Side-chain choices in a minibinder for an Acidaminococcus TetR protein

The target is an Acidaminococcus protein containing a Firmicutes-type TetR transcriptional regulator C-terminal domain: MDPKEKLGKALYHLLEKKHLHDITVDEIVRDAGLKQEDFDRYCKSKKELAHWVYLHILARHGRDILKSRCWSEALYKKFLLYKANLKFLQNLYTSCDVEDIRQTNRRFVRDAYHLMLKKAGADLKNPHIQFATEMVIYGSEEMTMRWILEGMEVPIEVMLVLFQESIPLIISQYFY

The starting design is a 65-residue minibinder: MTEEEARHELRVLKFRLSFIQVVISIMEEYGPGGELAEYMAEDKLQEAELERGIREVERILRRFQ

Backbone model:
């Protein structure tokens, strides 16, 4: 296991127990069996490592999402992944420690939706489609975060229906 | 394969291509060098397979005209 993976696993383990802002680099390196020098060599910051861990979960454990046939199947698999990592996500999400991660996630979703819409034949230069798509991006990110923080008590199947019903009509045909 | 089945398959392949292309793009930007290279190499192979699949389904659809 390479040093960044060890540091990431340590941070994941610590995030299951407490919020990111309460975790020190010293705790991370100690739990990983490494030194401060290794952290400085492989990580830009605690926040960068947390972002890397989030992306690594998607890349490693979310590969079934890439085999999805449509938006709802992809979202269902993404929500299953979130449920499997609930404690990590709850302790990752605070407004002051993770805003950069939230902005990057919204950019990821925006790029994915723009390509999906473009390949489906939607006119991305239409300002009505642009506005509707932004509403979905920001609204879905916020509502998903609240759901995670509340313990994902609303069943995944119900949340999928609620998200589908909330998509503006002008783009809803692309989200099935 | 019916025309309806081929059109459905084309939609699925195009959706998958869109999603995998964004994942590749994000990993290239945030890639940590070597530790995610294995996943990205697999994703690029999948991208090529999806592109081939799309061309094949489009060929099938031309038969129905």
């Amino acid at each position: 296991m390479d040093p960044k993976e060890k540091l990431g696993k340590a941070l994941y383990h610590l995030l299951e127990k407490k919020h990111l802002h309460d975790i020190t680099v010293d705790e991370i390196v100690r739990d990983a069996g490494l030194k401060q020098e290794d952290f400085d060599r492989y990580c830009k910051s605690k926040k960068e490592l947390a972002h890397w861990v989030y992306l690594h979960i998607l890349a490693r454990h979310g590969r079934d999402i890439l085999k999805s046939r449509c938006w709802s199947e992809a979202l269902y698999k993404k929500f299953l992944l979130y449920k499997a990592n609930l404690k990590f996500l709850q302790n990752l999400y605070t407004s002051c420690d993770v805003e950069d991660i939230r902005q990057t996630n919204r950019r990821f979703v925006r790029d994915a939706y723009h390509l999906m819409l473009k390949k489906a034949g939607a006119d991305l230069k239409n300002p009505h489609i642009q506005f509707a798509t932004e509403m979905v991006i920001y609204g879905s990110e916020e509502m998903t975060m609240r759901w995670i923080l509340e313990g994902m008590e609303v069943p995944i199947e119900v949340m999928l229906v609620l998200f589908q019903e909330s998509i503006p009509l002008i783009i809803s045909q692309y989200f099935y | 394969m019916t025309e309806e089945e081929a059109r459905h398959e084309l939609r699925v392949l195009k959706f998958r291509l869109s999603f995998i292309q964004v994942v590749i793009s994000i990993m290239e930007e945030y890639g940590p060098g070597g530790e995610l290279a294995e996943y990205m190499a697999e994703d690029k192979l999948q991208e090529a397979e999806l592109e081939r699949g799309i061309r094949e389904v489009e060929r099938i659809l031309r038969r129905f005209q």

The site is mostly helical. It includes target residues from W52 to A74, with a loop at S68, R69 and C70, and from T104 to K119, along with E5 and Y176. Every structure and binding effect described here is computed, not measured. Each step alters the running best, which at first is the starting design.

1. What happens to predicted affinity when D to K at position 43 is introduced into the binder? It falls, so D43 stays. The substitution reverses a charge on the binder's second helix, but neither design can be placed reliably on the target, so contacts cannot explain the result.

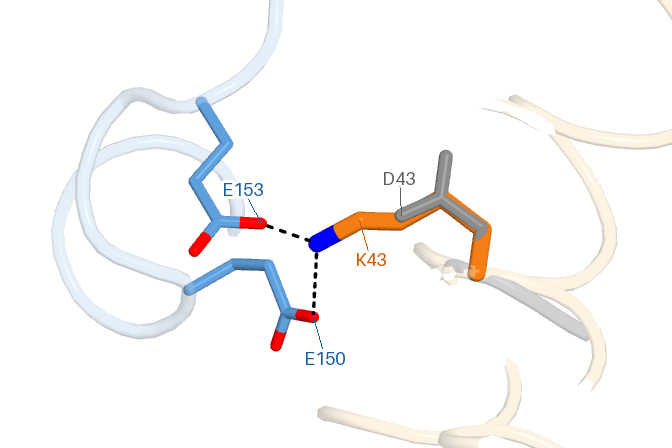
D to K at position 43 with the old binder overlaid on the new pose, showing the old side chain in gray, the new in orange, and target E150 and E153 in blue. Dashes in these pictures mark polar contacts in a single prediction; the text follows the consensus of the predictions, so the two can differ.

2. How would you sum up the predicted binding effect of Y to L at position 30? A large improvement, and this variant becomes the running best. The binder now takes a well-defined position, with L30 on its first helix resting against target W52 and L55. A smaller, wholly nonpolar side chain probably fits this hydrophobic patch better than tyrosine does.

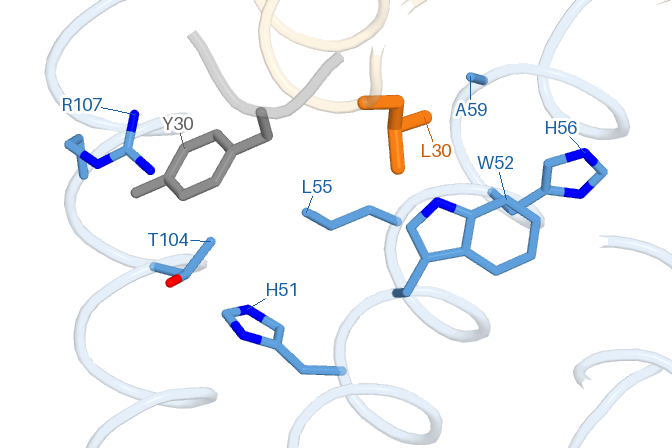
Y to L at position 30, near target W52, L55 and H56.

3. Which is predicted to bind more tightly, the running best or a variant with F to I at position 15 and S to R at position 18? The running best, by far. Binder F15 nestles against the target's S68 to C70 loop, W71, A74 and M116, while S18 hydrogen-bonds to the backbone of target L115 and M116. The variant has no reliable placement. Losing the ring or crowding the serine's spot could each be responsible.

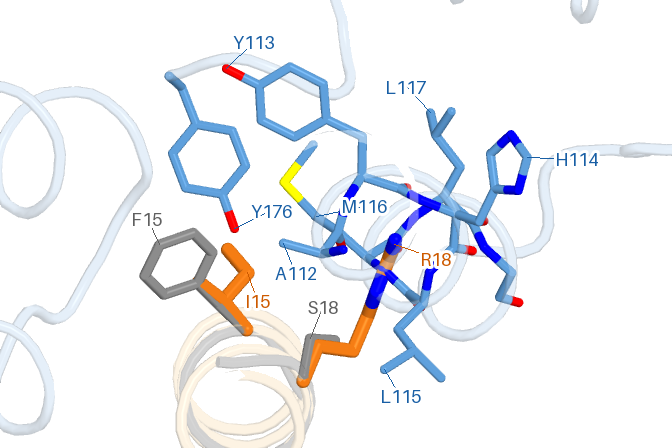
F to I at position 15 and S to R at position 18, overlaid on the earlier pose near target A112, L115 and M116.

4. What does D to G at position 43 do to computed affinity? It drops sharply, and D43 is kept. The aspartate forms a salt bridge with target R63, whereas the glycine variant finds no convincing fit. Glycine removes the charge and tends to loosen helices, and both effects may matter.

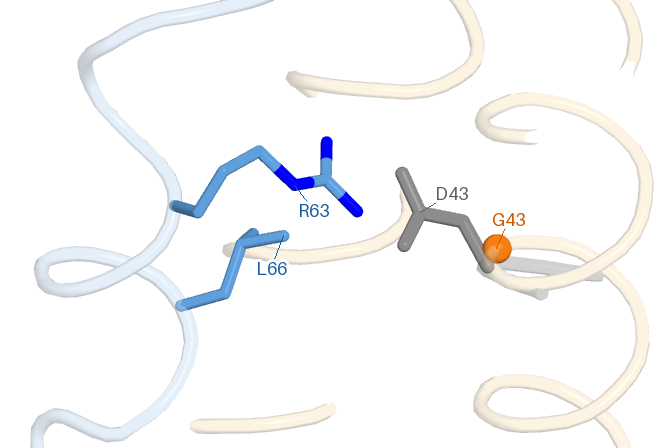
D to G at position 43, overlaid on the earlier pose beside target R63 and L66.

5. What is the predicted binding consequence of V to S at position 23? Improvement, and S23 is carried forward. Both side chains lie against target L66, so the contacts do not explain the gain. A smaller, polar residue may simply sit more comfortably here.

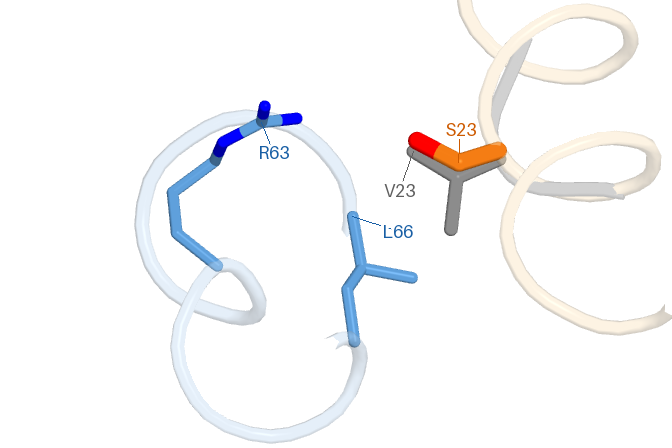
V to S at position 23, with target R63 and L66.

6. With F to L at position 15, is the variant or the running best expected to bind more tightly? The running best, by a wide margin. With leucine replacing the ring that meets the target's loop, W71, A74 and M116, the binder's placement becomes uncertain. This step isolates position 15 and suggests that hydrophobicity is not enough without phenylalanine's broad, flat shape.

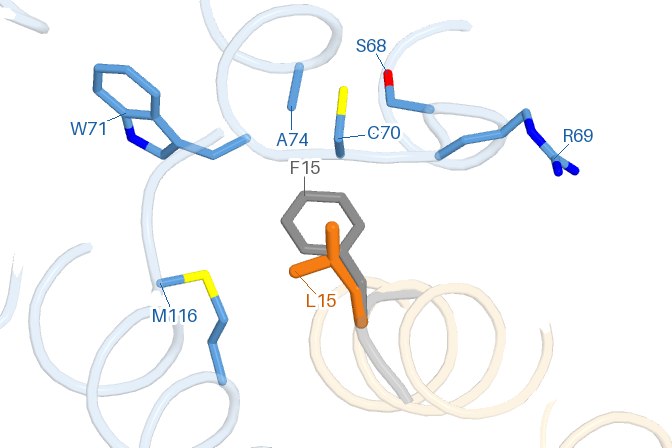
F to L at position 15, overlaid on the earlier pose beside target S68 to W71, A74 and M116.

7. How does predicted affinity respond to Y to I at position 39? It holds about steady, and Y39 stays. Either residue leans on target R60 and R63, so the ring seems dispensable. Binder S23 gains a hydrogen bond to target R63 as binder E42 loses its salt bridge there, changes that may offset each other.

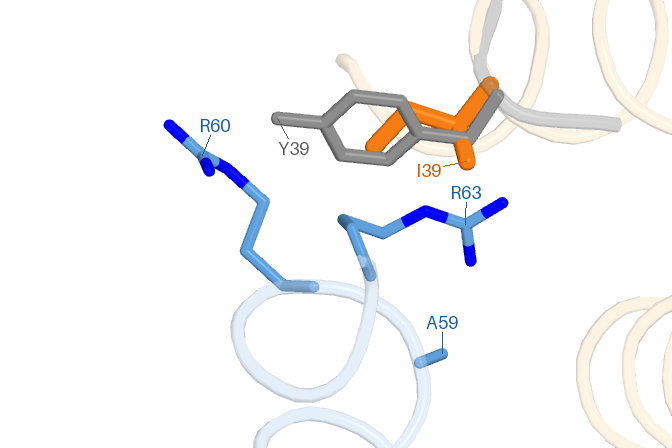
Y to I at position 39, with target A59, R60 and R63.

8. What word describes the modelled binding effect of K to F at position 14? Decline, so K14 remains. Both residues touch target K119, but only the lysine hydrogen-bonds to its backbone. Binder L17 also loses its contact with K119, and Q21 its hydrogen bond. A new contact between binder S18 and target A112 apparently does not compensate.

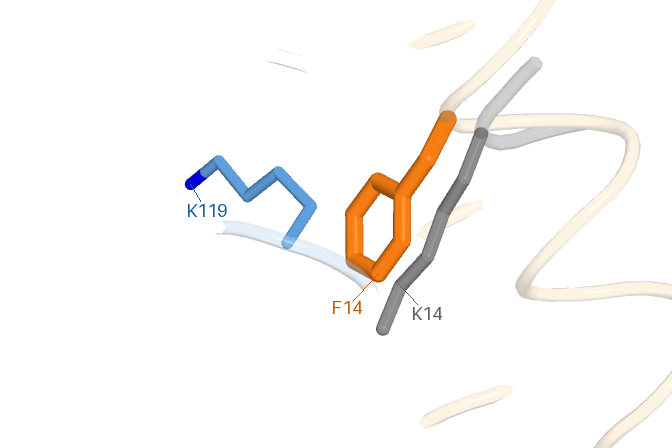
K to F at position 14, beside target K119.

9. Does the prediction favor E to D at position 35 or the running best? Neither; they look equivalent, and E35 is retained. Both acids form a salt bridge with target R60 and lie near the like-charged target E5. Aspartate trades packing against R60 for a hydrogen bond to target H56, suggesting that either length will serve.

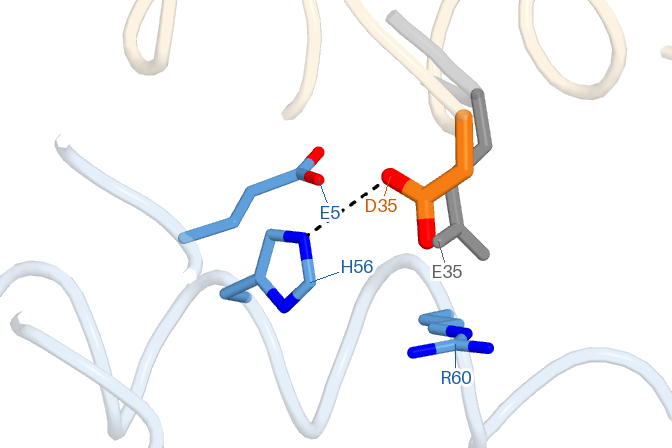
E to D at position 35, with target E5, H56 and R60.

10. What happens to predicted affinity with S to T at position 18 and L to Y at position 30? It falls steeply, and neither is kept. Binder T18 adds contact with target A112 but lacks serine's hydrogen bond to the M116 backbone. Binder Y30 still meets target W52 and L55 and hydrogen-bonds to H56. Elsewhere, binder L36 reaches target R60, V22 leaves target F108, and E42 loses its bridge to target R63. Step 2 casts suspicion on tyrosine, though threonine may contribute.

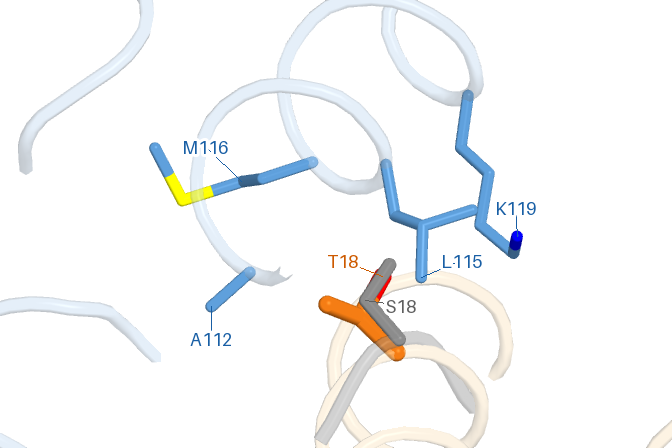
S to T at position 18, with target A112, L115, M116 and K119.

11. Briefly, what is the computed binding consequence of V to F at position 12? A large decline, so V12 stays. Valine sits against R69 in the target's loop, while the phenylalanine variant cannot be positioned with confidence. There may be too little room for a ring.

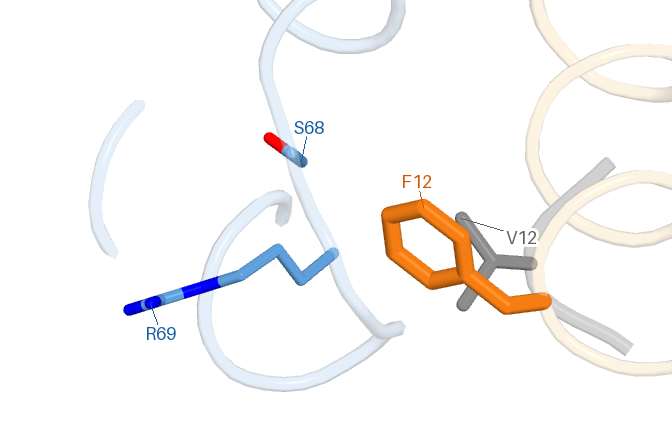
V to F at position 12, beside target S68 and R69.

12. Which has the tighter predicted binding, the running best or a variant with F to L at position 19 and I to V at position 20? The variant, which becomes the running best. Binder F19 touches target A112, whereas L19 meets target L66; binder I20 rests on L66, which V20 only grazes. The gain comes although binder S18 loses its hydrogen bond to target M116 and V22 its contact with target F108. The pair may fit better around L66, but neither substitution can be credited alone.

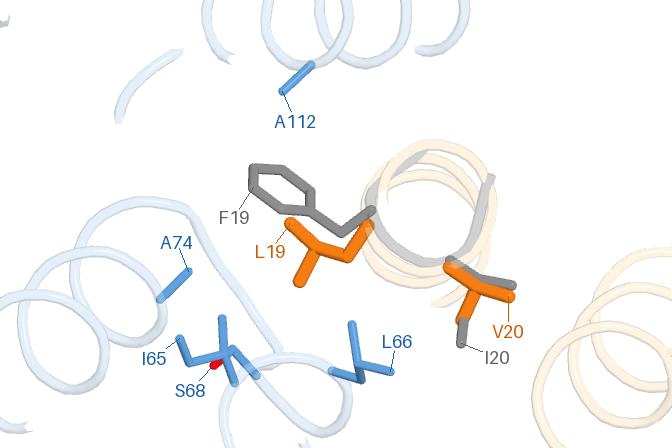
F to L at position 19 and I to V at position 20, near target I65, L66 and A112.

13. Where does modelled affinity go with L to K at position 30 and E to R at position 35? Far down, and both are discarded. Binder L30 covers target W52, L55 and H56, and E35 pairs with target R60, but the variant has no dependable placement. A charge on the hydrophobic patch and an arginine facing R60 are both plausible causes.

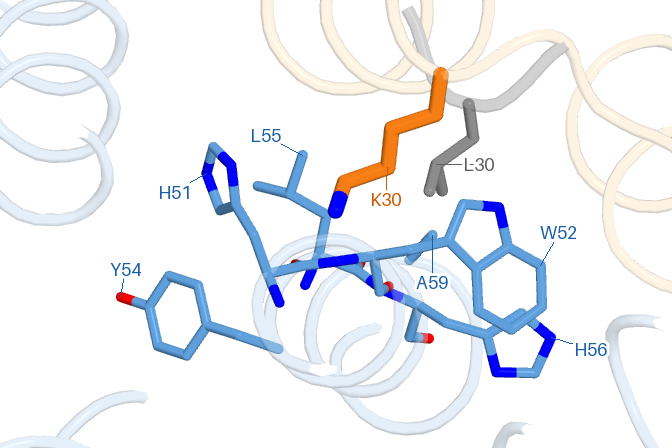
L to K at position 30, overlaid on the earlier pose near target W52, L55 and H56.

14. How would you describe the predicted binding effect of F to H at position 15 with L to F at position 36? A steep decline, leaving the running best unchanged. Binder H15 hydrogen-bonds to the backbone of target S68 and W71 but no longer packs against them or A74. Binder F36 keeps leucine's contact with target H56 and adds A59. Lost nonpolar packing at position 15 would agree with step 6, although F36 may share the blame.

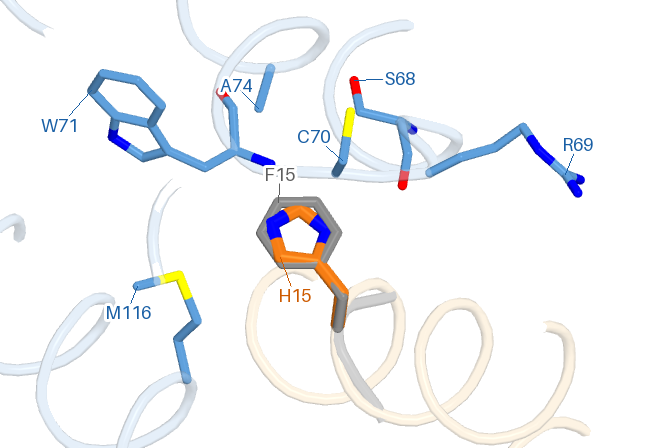
F to H at position 15, with target S68 to W71, A74 and M116.

15. Set I to S at position 26 against the running best: which is expected to bind more tightly? The running best, so I26 stays. Both residues contact target F108, but serine offers less nonpolar surface. Binder E29 leaves F108, L30 leaves target W52, and K14 loses its hydrogen bond to target K119. New contacts from binder R16 to target K67 and from Y39 to target A59 seem insufficient in return.

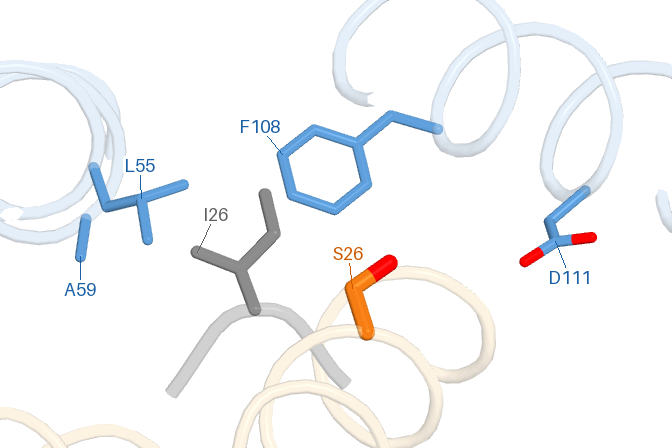
I to S at position 26, with target L55, A59, F108 and D111.

16. What happens to predicted affinity with M to L at position 27? It stays about level, and M27 is kept. Either side chain only brushes target A59 and R63, which may explain the tolerance. Binder E29 gains contact with target L55, without evident benefit.

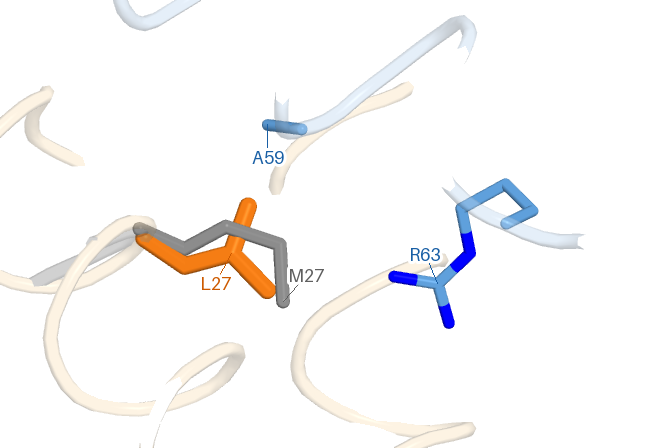
M to L at position 27, beside target A59 and R63.

The best design overall carries L19, V20, S23 and L30, has a confidently modelled interface, and is predicted to bind far better than the start: MTEEEARHELRVLKFRLSLVQVSISIMEELGPGGELAEYMAEDKLQEAELERGIREVERILRRFQ

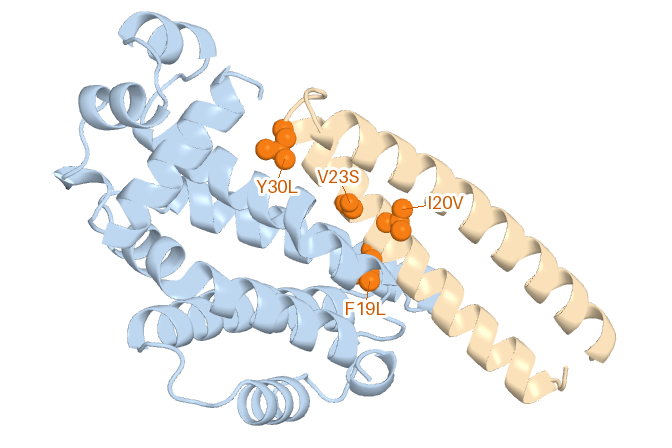
The final complex, with the target pale blue, the binder pale orange, and side chains that differ from the start as orange spheres.

Along the binder's first helix, the predictions favor nonpolar side chains of particular shapes: phenylalanine at 15 against the target's loop and W71, leucine at 30 on target W52 and L55, isoleucine at 26 on target F108, and a compact valine at 12. Around target L66 they prefer serine at 23 and the pairing of L19 with V20. Lysine at 14 suits target K119, and serine remains the safer choice at 18, though it is never varied alone.

On the second helix, the favored design sets acids at 35, 42 and 43 against target R60 and R63, with the clearest support for D43. Aspartate at 35 and isoleucine at 39 are tolerated, as is leucine at 27 on the first helix. The predictions argue against leucine at 15, phenylalanine at 12 or 14, serine at 26, tyrosine at 30, glycine or lysine at 43, and positive charges at 30 and 35 together.